Researcher: My minibinder covers a surface of Pseudomonas YscO, a type III secretion protein, made of two helical stretches and the loop between them.
The target is: MNARQLNQLQQLRALREERATRELASQRHQREQADAQLSQAQQRLHDHRAALAARAEQVFGRFSEGLSVGAWQAAQEQLEALAESDEALTGEVDAAHQHLDFHQREEQALREQRLARQRQLDACDVLVQARQRRDLLEQERREESDELPSPQVRP
The starting binder is: NLIKKFLKILKKFKKDFKKIADALIAQGDVKGALEFLDKFINAADRILKSLKAGADPEEKKELDEAQKALDEIKKKYKKFEKEIKKKEKK

Predicted structure:
């Protein structure tokens, strides 16, 4: 590969590394958004369960006091509604976990891709530098040869 | 904290099962009492399953106790249901 082709390869690999870096940054942003969504879903579930504990204790207090059938039915319907809400919020947390898992895997794949592009660029940089050093040494040899004096007759 | 309160509620319901069932019959009818107890058990079972899905090891110990209490409530319900069927045949 001549020097022109080597420089063209270096430029191509540099562009590919730059693109991989931008793709990774974008994926990290999406993963961070997925983290935030999971945290928000977890907070909603936590807040709901705190309310559930208070509501369940209120309902049970009324049971032991001999409430009417209508009051018992209303309290039980309230417990069913709370169970339904808890299932829905748990489902939201599960969905957010799966969403985060997906973006974590995508981020890892892009990290591996970027690392591979960096290695390819580094290998090319080594060849470019070796070529530059060889060319410099060869030019120095030619300059030294041009500076040698002509043969002289003496004594 | 939620799990501890849920466990306390289940243990109380287990202890007072007959009293609650009798009160429901006295204030309504046997069919209504059976429907209430079945729906309560189903709601408790759904809540318990949901809490287990996200539980850490310490929480799992308390949830196992809650499961035992609910299982005993289910046994009391089946016994109560059999008593009702026996009376209906007379």
């Amino acid at each position: 590969m001549n020097a022109r082709q080597l420089n063209q390869l270096q430029q191509l690999r540099a562009l590919r590394e730059e693109r991989a870096t931008r793709e990774l940054a974008s994926q990290r942003h999406q993963r961070e958004q997925a983290d935030a969504q999971l945290s928000q879903a977890q907070q909603r579930l936590h807040d709901h369960r705190a309310a559930l504990a208070a509501r369940a204790e209120q309902v049970f207090g009324r049971f032991s006091e001999g409430l009417s059938v209508g009051a018992w039915q209303a309290a039980q319907e309230q417990l069913e509604a709370l169970a339904e809400s808890d299932e829905a919020l748990t489902g939201e947390v599960d969905a957010a976990h799966q969403h985060l898992d997906f973006h974590q895997r995508e981020e890892q794949a892009l990290r591996e891709q970027r690392l591979a592009r960096q290695r390819q660029l580094d290998a090319c940089d080594v060849l470019v530098q070796a070529r530059q050093r060889r060319d410099l040494l060869e030019q120095e040899r030619r300059e030294e040869s041009d500076e040698l004096p002509s043969p002289q007759v003496r004594p | 904290n939620l799990i501890k309160k849920f466990l306390k509620i289940l243990k109380k319901f287990k202890k007072d099962f007959k009293k609650i069932a009798d009160a429901l019959i006295a204030q309504g009818d046997v069919k209504g009492a059976l429907e209430f107890l079945d729906k309560f058990i189903n709601a408790a079972d759904r809540i318990l399953k949901s809490l287990k899905a996200g539980a850490d090891p310490e929480e799992k110990k308390e949830l196992d106790e809650a499961q035992k209490a609910l299982d005993e409530i289910k046994k009391k319900y089946k016994k109560f249901e059999k008593e009702i069927k026996k009376k209906e045949k007379k």

Modeller: Two binder helices lie along that surface, where the target's Phe60, Phe63, Trp72 and Leu79 offer greasy contacts and Glu57, Glu80 and Glu87 carry negative charge. Every structure and outcome here is a computational estimate, and none has been measured.

Researcher: Substitutions are in the binder, and the best design so far is the template. In helix 1, Ala23 has no steady contact; in helix 2, Lys39 touches the target's Gln76 and hydrogen-bonds to it through backbone. Is Ala23Met + Lys39Arg worth synthesizing for tighter binding?

Modeller: Likely yes: predicted binding improves, and this becomes the template. Met23 reaches the target's loop residue Leu67, while Arg39 stays against Gln76, trading the hydrogen bond for a salt bridge with Glu80. Either could explain the gain.

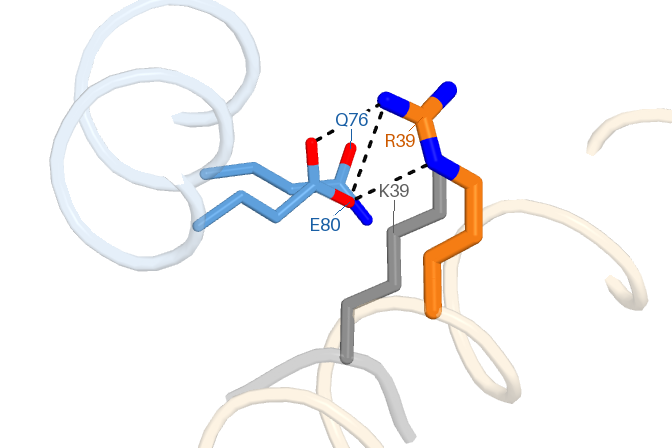
Lys39Arg beside the target's Gln76 and Glu80, with the old side chain gray, the new one orange and target residues blue. In every panel, a dashed line is a polar contact in that particular model; the text counts only contacts that most of the models share.

Researcher: Lys5, in helix 1, touches the target's Ala56 and pairs with Glu57. Phe40, in helix 2, rests on its Phe63 and Leu79. What is the effect of Lys5Arg + Phe40Lys?

Modeller: Strongly negative for predicted affinity, with no reliable placement of the binder. Burying lysine's charge among greasy residues is a plausible cause, though the substitutions aren't separated.

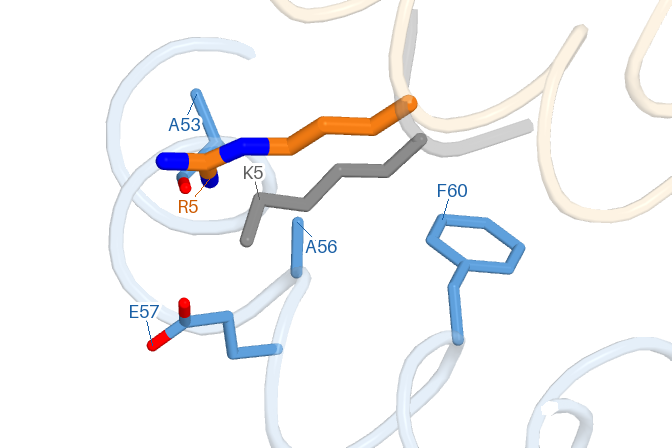
Lys5Arg, overlaid on the template's pose, near the target's Ala56 and Glu57.

Researcher: In helix 1, Ile9 meets the target's Phe60 and Phe63, and Gln27 its Val69. Rate Ile9Trp + Gln27Met.

Modeller: Most likely very negative: the prediction finds no convincing complex. Tryptophan may crowd the phenylalanines, but Met27 could also contribute.

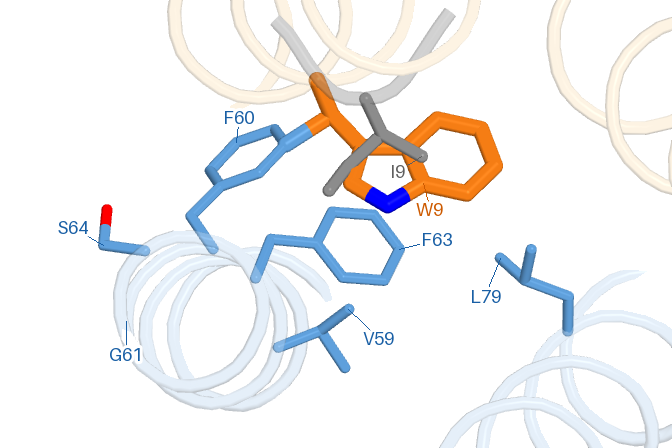
Ile9Trp near the target's Val59, Phe60, Phe63 and Leu79.

Researcher: Gln27 still lies against Val69, and Ala44, in helix 2, grazes the target's Leu79. Does Gln27Leu + Ala44Asn improve recognition?

Modeller: No, predicted recognition worsens sharply, and the binding mode becomes uncertain. Those modest contacts don't explain it. Asparagine may destabilize the helix, or Gln27 may matter, since both mutants replacing it fare badly.

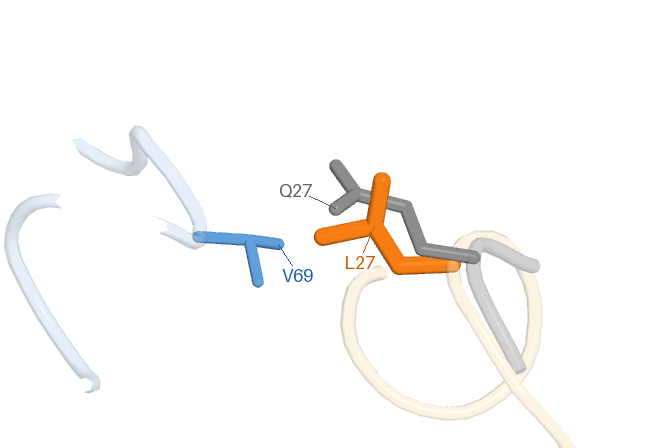
Gln27Leu, overlaid on the template's pose, beside the target's Val69.

Researcher: Arg46, in helix 2, lies on the target's Ala83 and forms a salt bridge with Glu87. Can Arg46Leu be regarded as beneficial?

Modeller: No, it is predicted to be highly detrimental, leaving no dependable docking arrangement. Leucine cannot pair with Glu87, which suggests that the salt bridge helps anchor this helix.

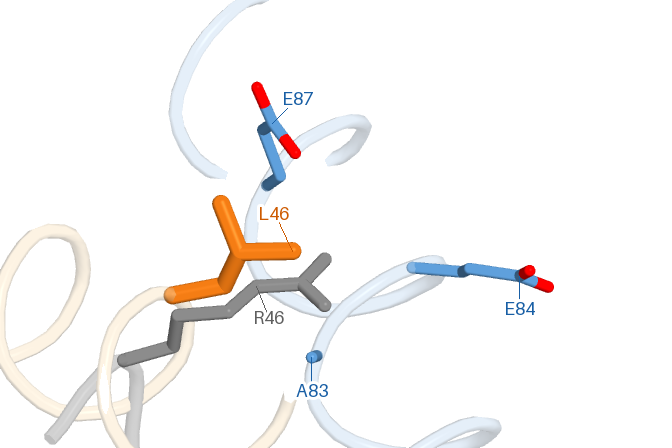
Arg46Leu near the target's Ala83, Glu84 and Glu87.

Researcher: With Phe40 on Phe63 and Leu79, and Arg46 paired with Glu87, does Phe40Asn + Arg46Met gain or lose affinity?

Modeller: It loses a great deal of predicted affinity, and its position is unresolved. Methionine also lacks the charge for Glu87, and asparagine probably suits the greasy patch poorly. Either might suffice.

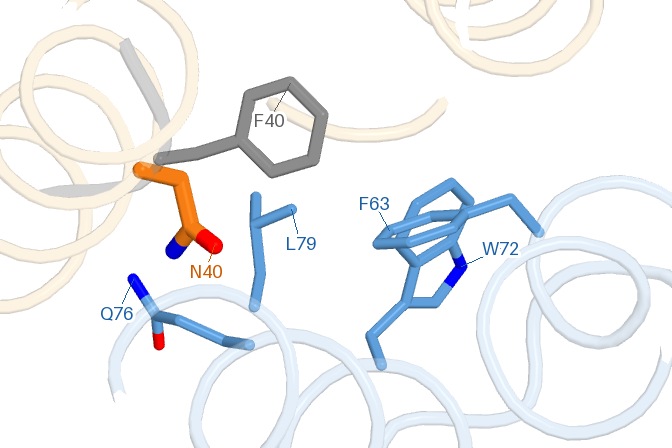
Phe40Asn, overlaid on the template's pose, near the target's Phe63, Trp72 and Leu79.

Researcher: Lys5 contacts Ala56 and Glu57. Phe36, in helix 2, touches the target's Trp72 and Gln76, with a backbone hydrogen bond to the latter. Is Lys5Arg + Phe36Tyr worth making?

Modeller: No, it is expected to bind worse. Arg5 keeps the salt bridge but leaves Ala56. Tyr36 exchanges its contacts for the target's Gln73, while the binder's Leu24 and Phe40 pick up Trp72. The added hydroxyl may displace the ring. This milder loss also casts suspicion on Phe40Lys in the earlier Lys5Arg mutant.

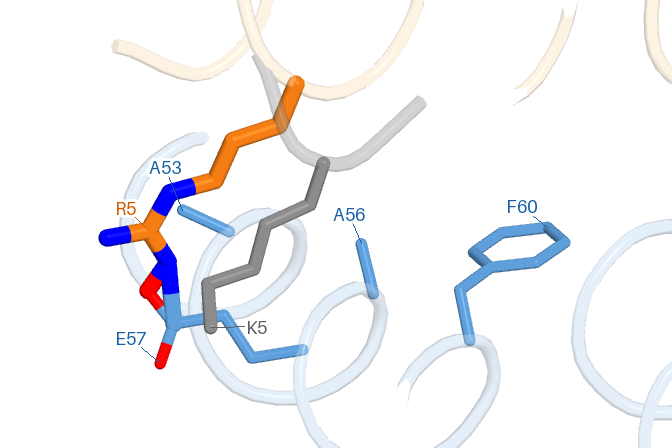
Lys5Arg near the target's Ala53, Ala56, Glu57 and Phe60.

Researcher: Early in helix 1, Leu2 touches the target's Ala53 and Phe60, and Phe6 also meets Phe60. How does Leu2Arg + Phe6His affect affinity?

Modeller: Very negatively, according to the prediction, which settles on no trustworthy complex. Both substitutions put polar groups against a nonpolar surface, probably weakening its packing.

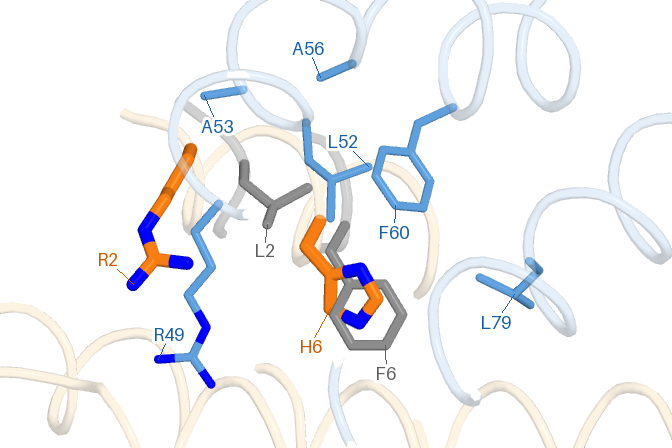
Leu2Arg + Phe6His, overlaid on the template's pose, near the target's Ala53 and Phe60.

Researcher: Rate Lys5Val, at the lysine that touches Ala56 and pairs with Glu57.

Modeller: Positive, most likely: modelled binding improves, so it joins the template. Val5 touches both residues without a salt bridge. The binder's Leu2 gains the target's Leu52, Phe6 gains Leu79, and Lys12 moves from Ser64 to Trp72. A compact nonpolar side chain may seat the helix better, outweighing the lost charge.

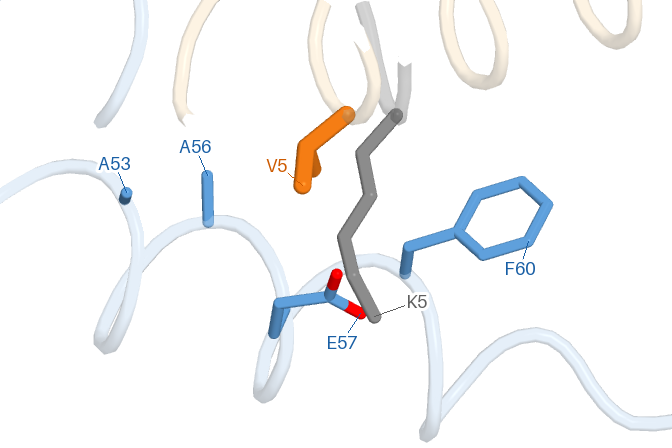
Lys5Val near the target's Ala56, Glu57 and Phe60.

Researcher: Phe40 now contacts the target's Trp72, Gln76 and Leu79, and Ala43, a turn along, its Leu79 and Glu80. Does Phe40Leu + Ala43Thr improve recognition?

Modeller: Yes, predicted recognition improves, and both enter the template. Leu40 keeps Trp72 and Gln76, while Thr43 retains alanine's contacts and hydrogen-bonds to Gln76. The binder's Ile9 gains Val59 and Leu79, although Phe6 and Lys12 lose their recent contacts and Phe36 its hydrogen bond. The smaller leucine, threonine's hydroxyl or both may help.

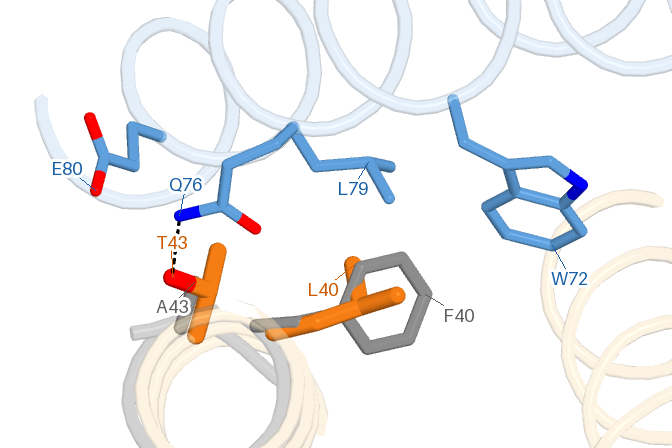
Phe40Leu + Ala43Thr beside the target's Trp72, Gln76, Leu79 and Glu80.

Researcher: Thr43 bonds to Gln76 and touches Leu79 and Glu80. Is Thr43Leu beneficial?

Modeller: No, the computed effect is severely detrimental. Leu43 keeps Leu79 and Glu80 but loses the hydrogen bond. In helix 1, Lys8 leaves the target's Phe60, and Ile9 leaves Val59 and Leu79. Since alanine was tolerated earlier, bulk may matter alongside the missing hydroxyl.

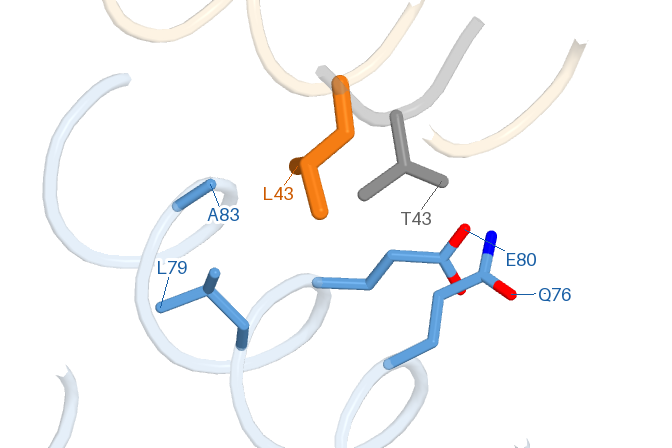
Thr43Leu near the target's Gln76, Leu79 and Glu80.

Researcher: Ile20, in helix 1, rests on the target's Trp72. Does Ile20Pro gain or lose affinity?

Modeller: It is predicted to lose heavily. Pro20 meets the target's Phe63 instead, as does the binder's Phe13, while Val5, Lys8 and Ile9 each shed contact. Proline lacks the amide hydrogen a helix needs, so distortion probably spreads along the interface.

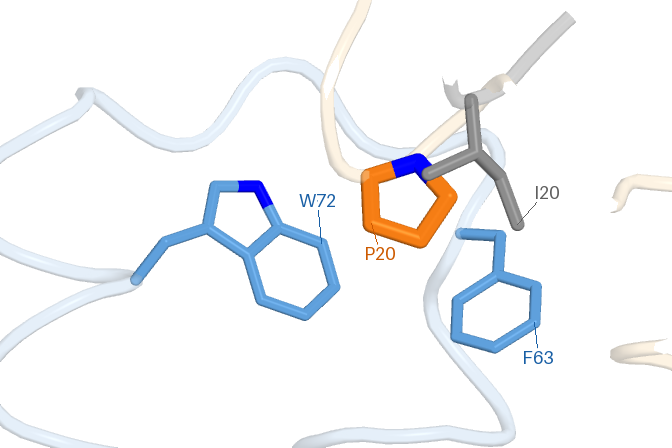
Ile20Pro near the target's Phe63 and Trp72, with the template overlaid on the new pose.

Researcher: Thr43 has its Gln76 bond, and Gly54, late in helix 2, has no lasting contact. Is Thr43Leu + Gly54Gln worth synthesizing?

Modeller: No, predicted binding is worse, though less so than with Thr43Leu alone. Leu43 again lacks the bond, and the binder shifts, rearranging helix 1's contacts. Gln54 reaches the target's Leu45, Thr90 and Val93 and hydrogen-bonds to Asp94, which may partly compensate.

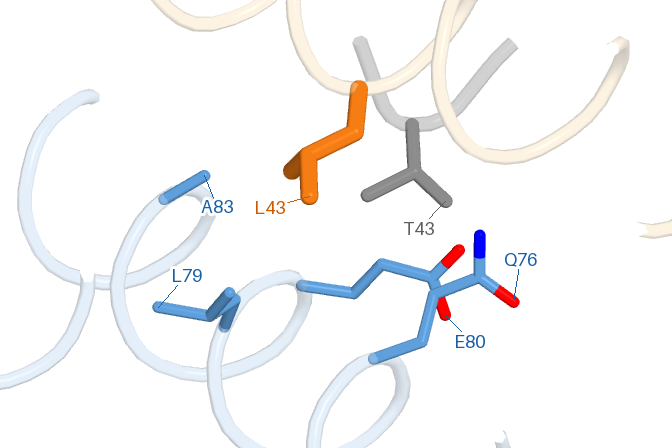
Thr43Leu beside the target's Gln76, Leu79, Glu80 and Ala83.

Researcher: Ile9 sits against the target's Val59, Phe60 and Leu79, and Thr43 bonds to Gln76. What is the effect of Ile9Phe + Thr43Ala?

Modeller: Negative for predicted affinity. Phe9 gains Phe63 and Trp72 but leaves Val59, and Ala43 loses the hydrogen bond. The binder's Asp16 and Leu24 also come away from the target's Leu67 and Val69. The larger ring or the missing hydroxyl could be responsible.

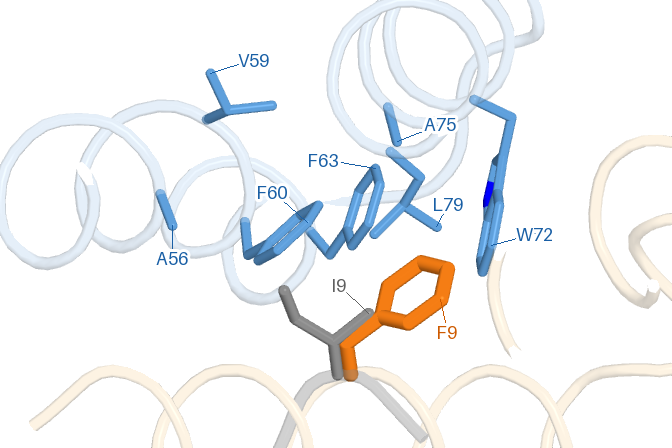
Ile9Phe among the target's Val59, Phe60, Phe63, Trp72 and Leu79.

Researcher: The binder's Ala53, late in helix 2, only brushes the target's Thr90. Rate Ala53Lys.

Modeller: Null, most likely: predicted binding is about the same, so the template stays. Lys53 touches Thr90 and forms a salt bridge with the target's Asp94, but water probably competes for such a peripheral pair.

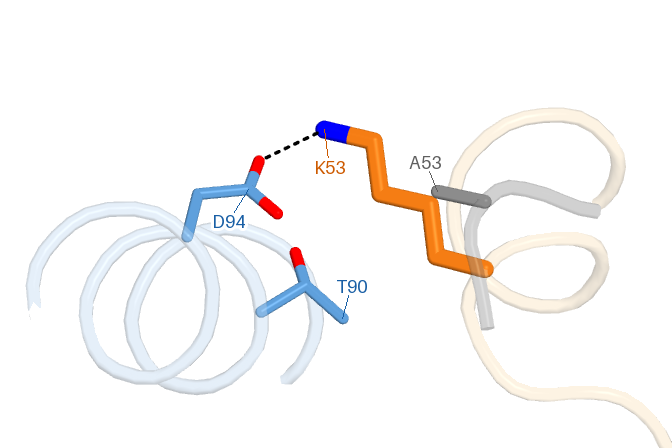
Ala53Lys beside the target's Thr90 and Asp94.

Researcher: Which design comes out best overall?

Modeller: The one with Lys5Val + Ala23Met + Lys39Arg + Phe40Leu + Ala43Thr, which has a confidently modelled interface and is predicted to bind far better than the start.
Its sequence is: NLIKVFLKILKKFKKDFKKIADMLIAQGDVKGALEFLDRLINTADRILKSLKAGADPEEKKELDEAQKALDEIKKKYKKFEKEIKKKEKK

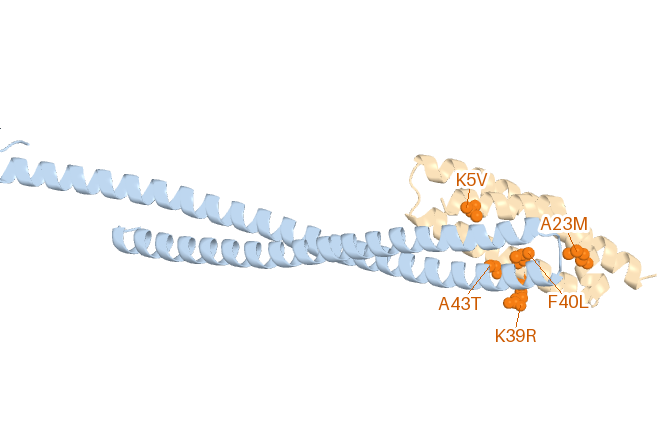
The final complex, with the target pale blue, the binder pale orange and side chains changed from the start as orange spheres.

Researcher: What does this target want from a binder?

Modeller: The predictions favor an unbroken helix 1 with nonpolar side chains: Leu2, Val5 and Ile9 along the target's stretch from Leu52 to Phe60, Ile20 on Trp72, and Met23 on the loop, with Gln27 retained beside Val69. In helix 2, they favor Phe36 and Leu40 against Trp72, a small hydrogen-bonding Thr43 by Gln76, and arginines at 39 and 46 facing Glu80 and Glu87.

They argue most clearly against uncharged residues at 46, leucine at 43 and proline at 20. Polar residues at 2, 6 and 40 and aromatics at 9 also look unfavorable, though that evidence comes only from paired substitutions. Salt bridges matter selectively: the one to Glu87 appears important, the one to Glu57 is dispensable, and one to Asp94 brings no clear predicted gain.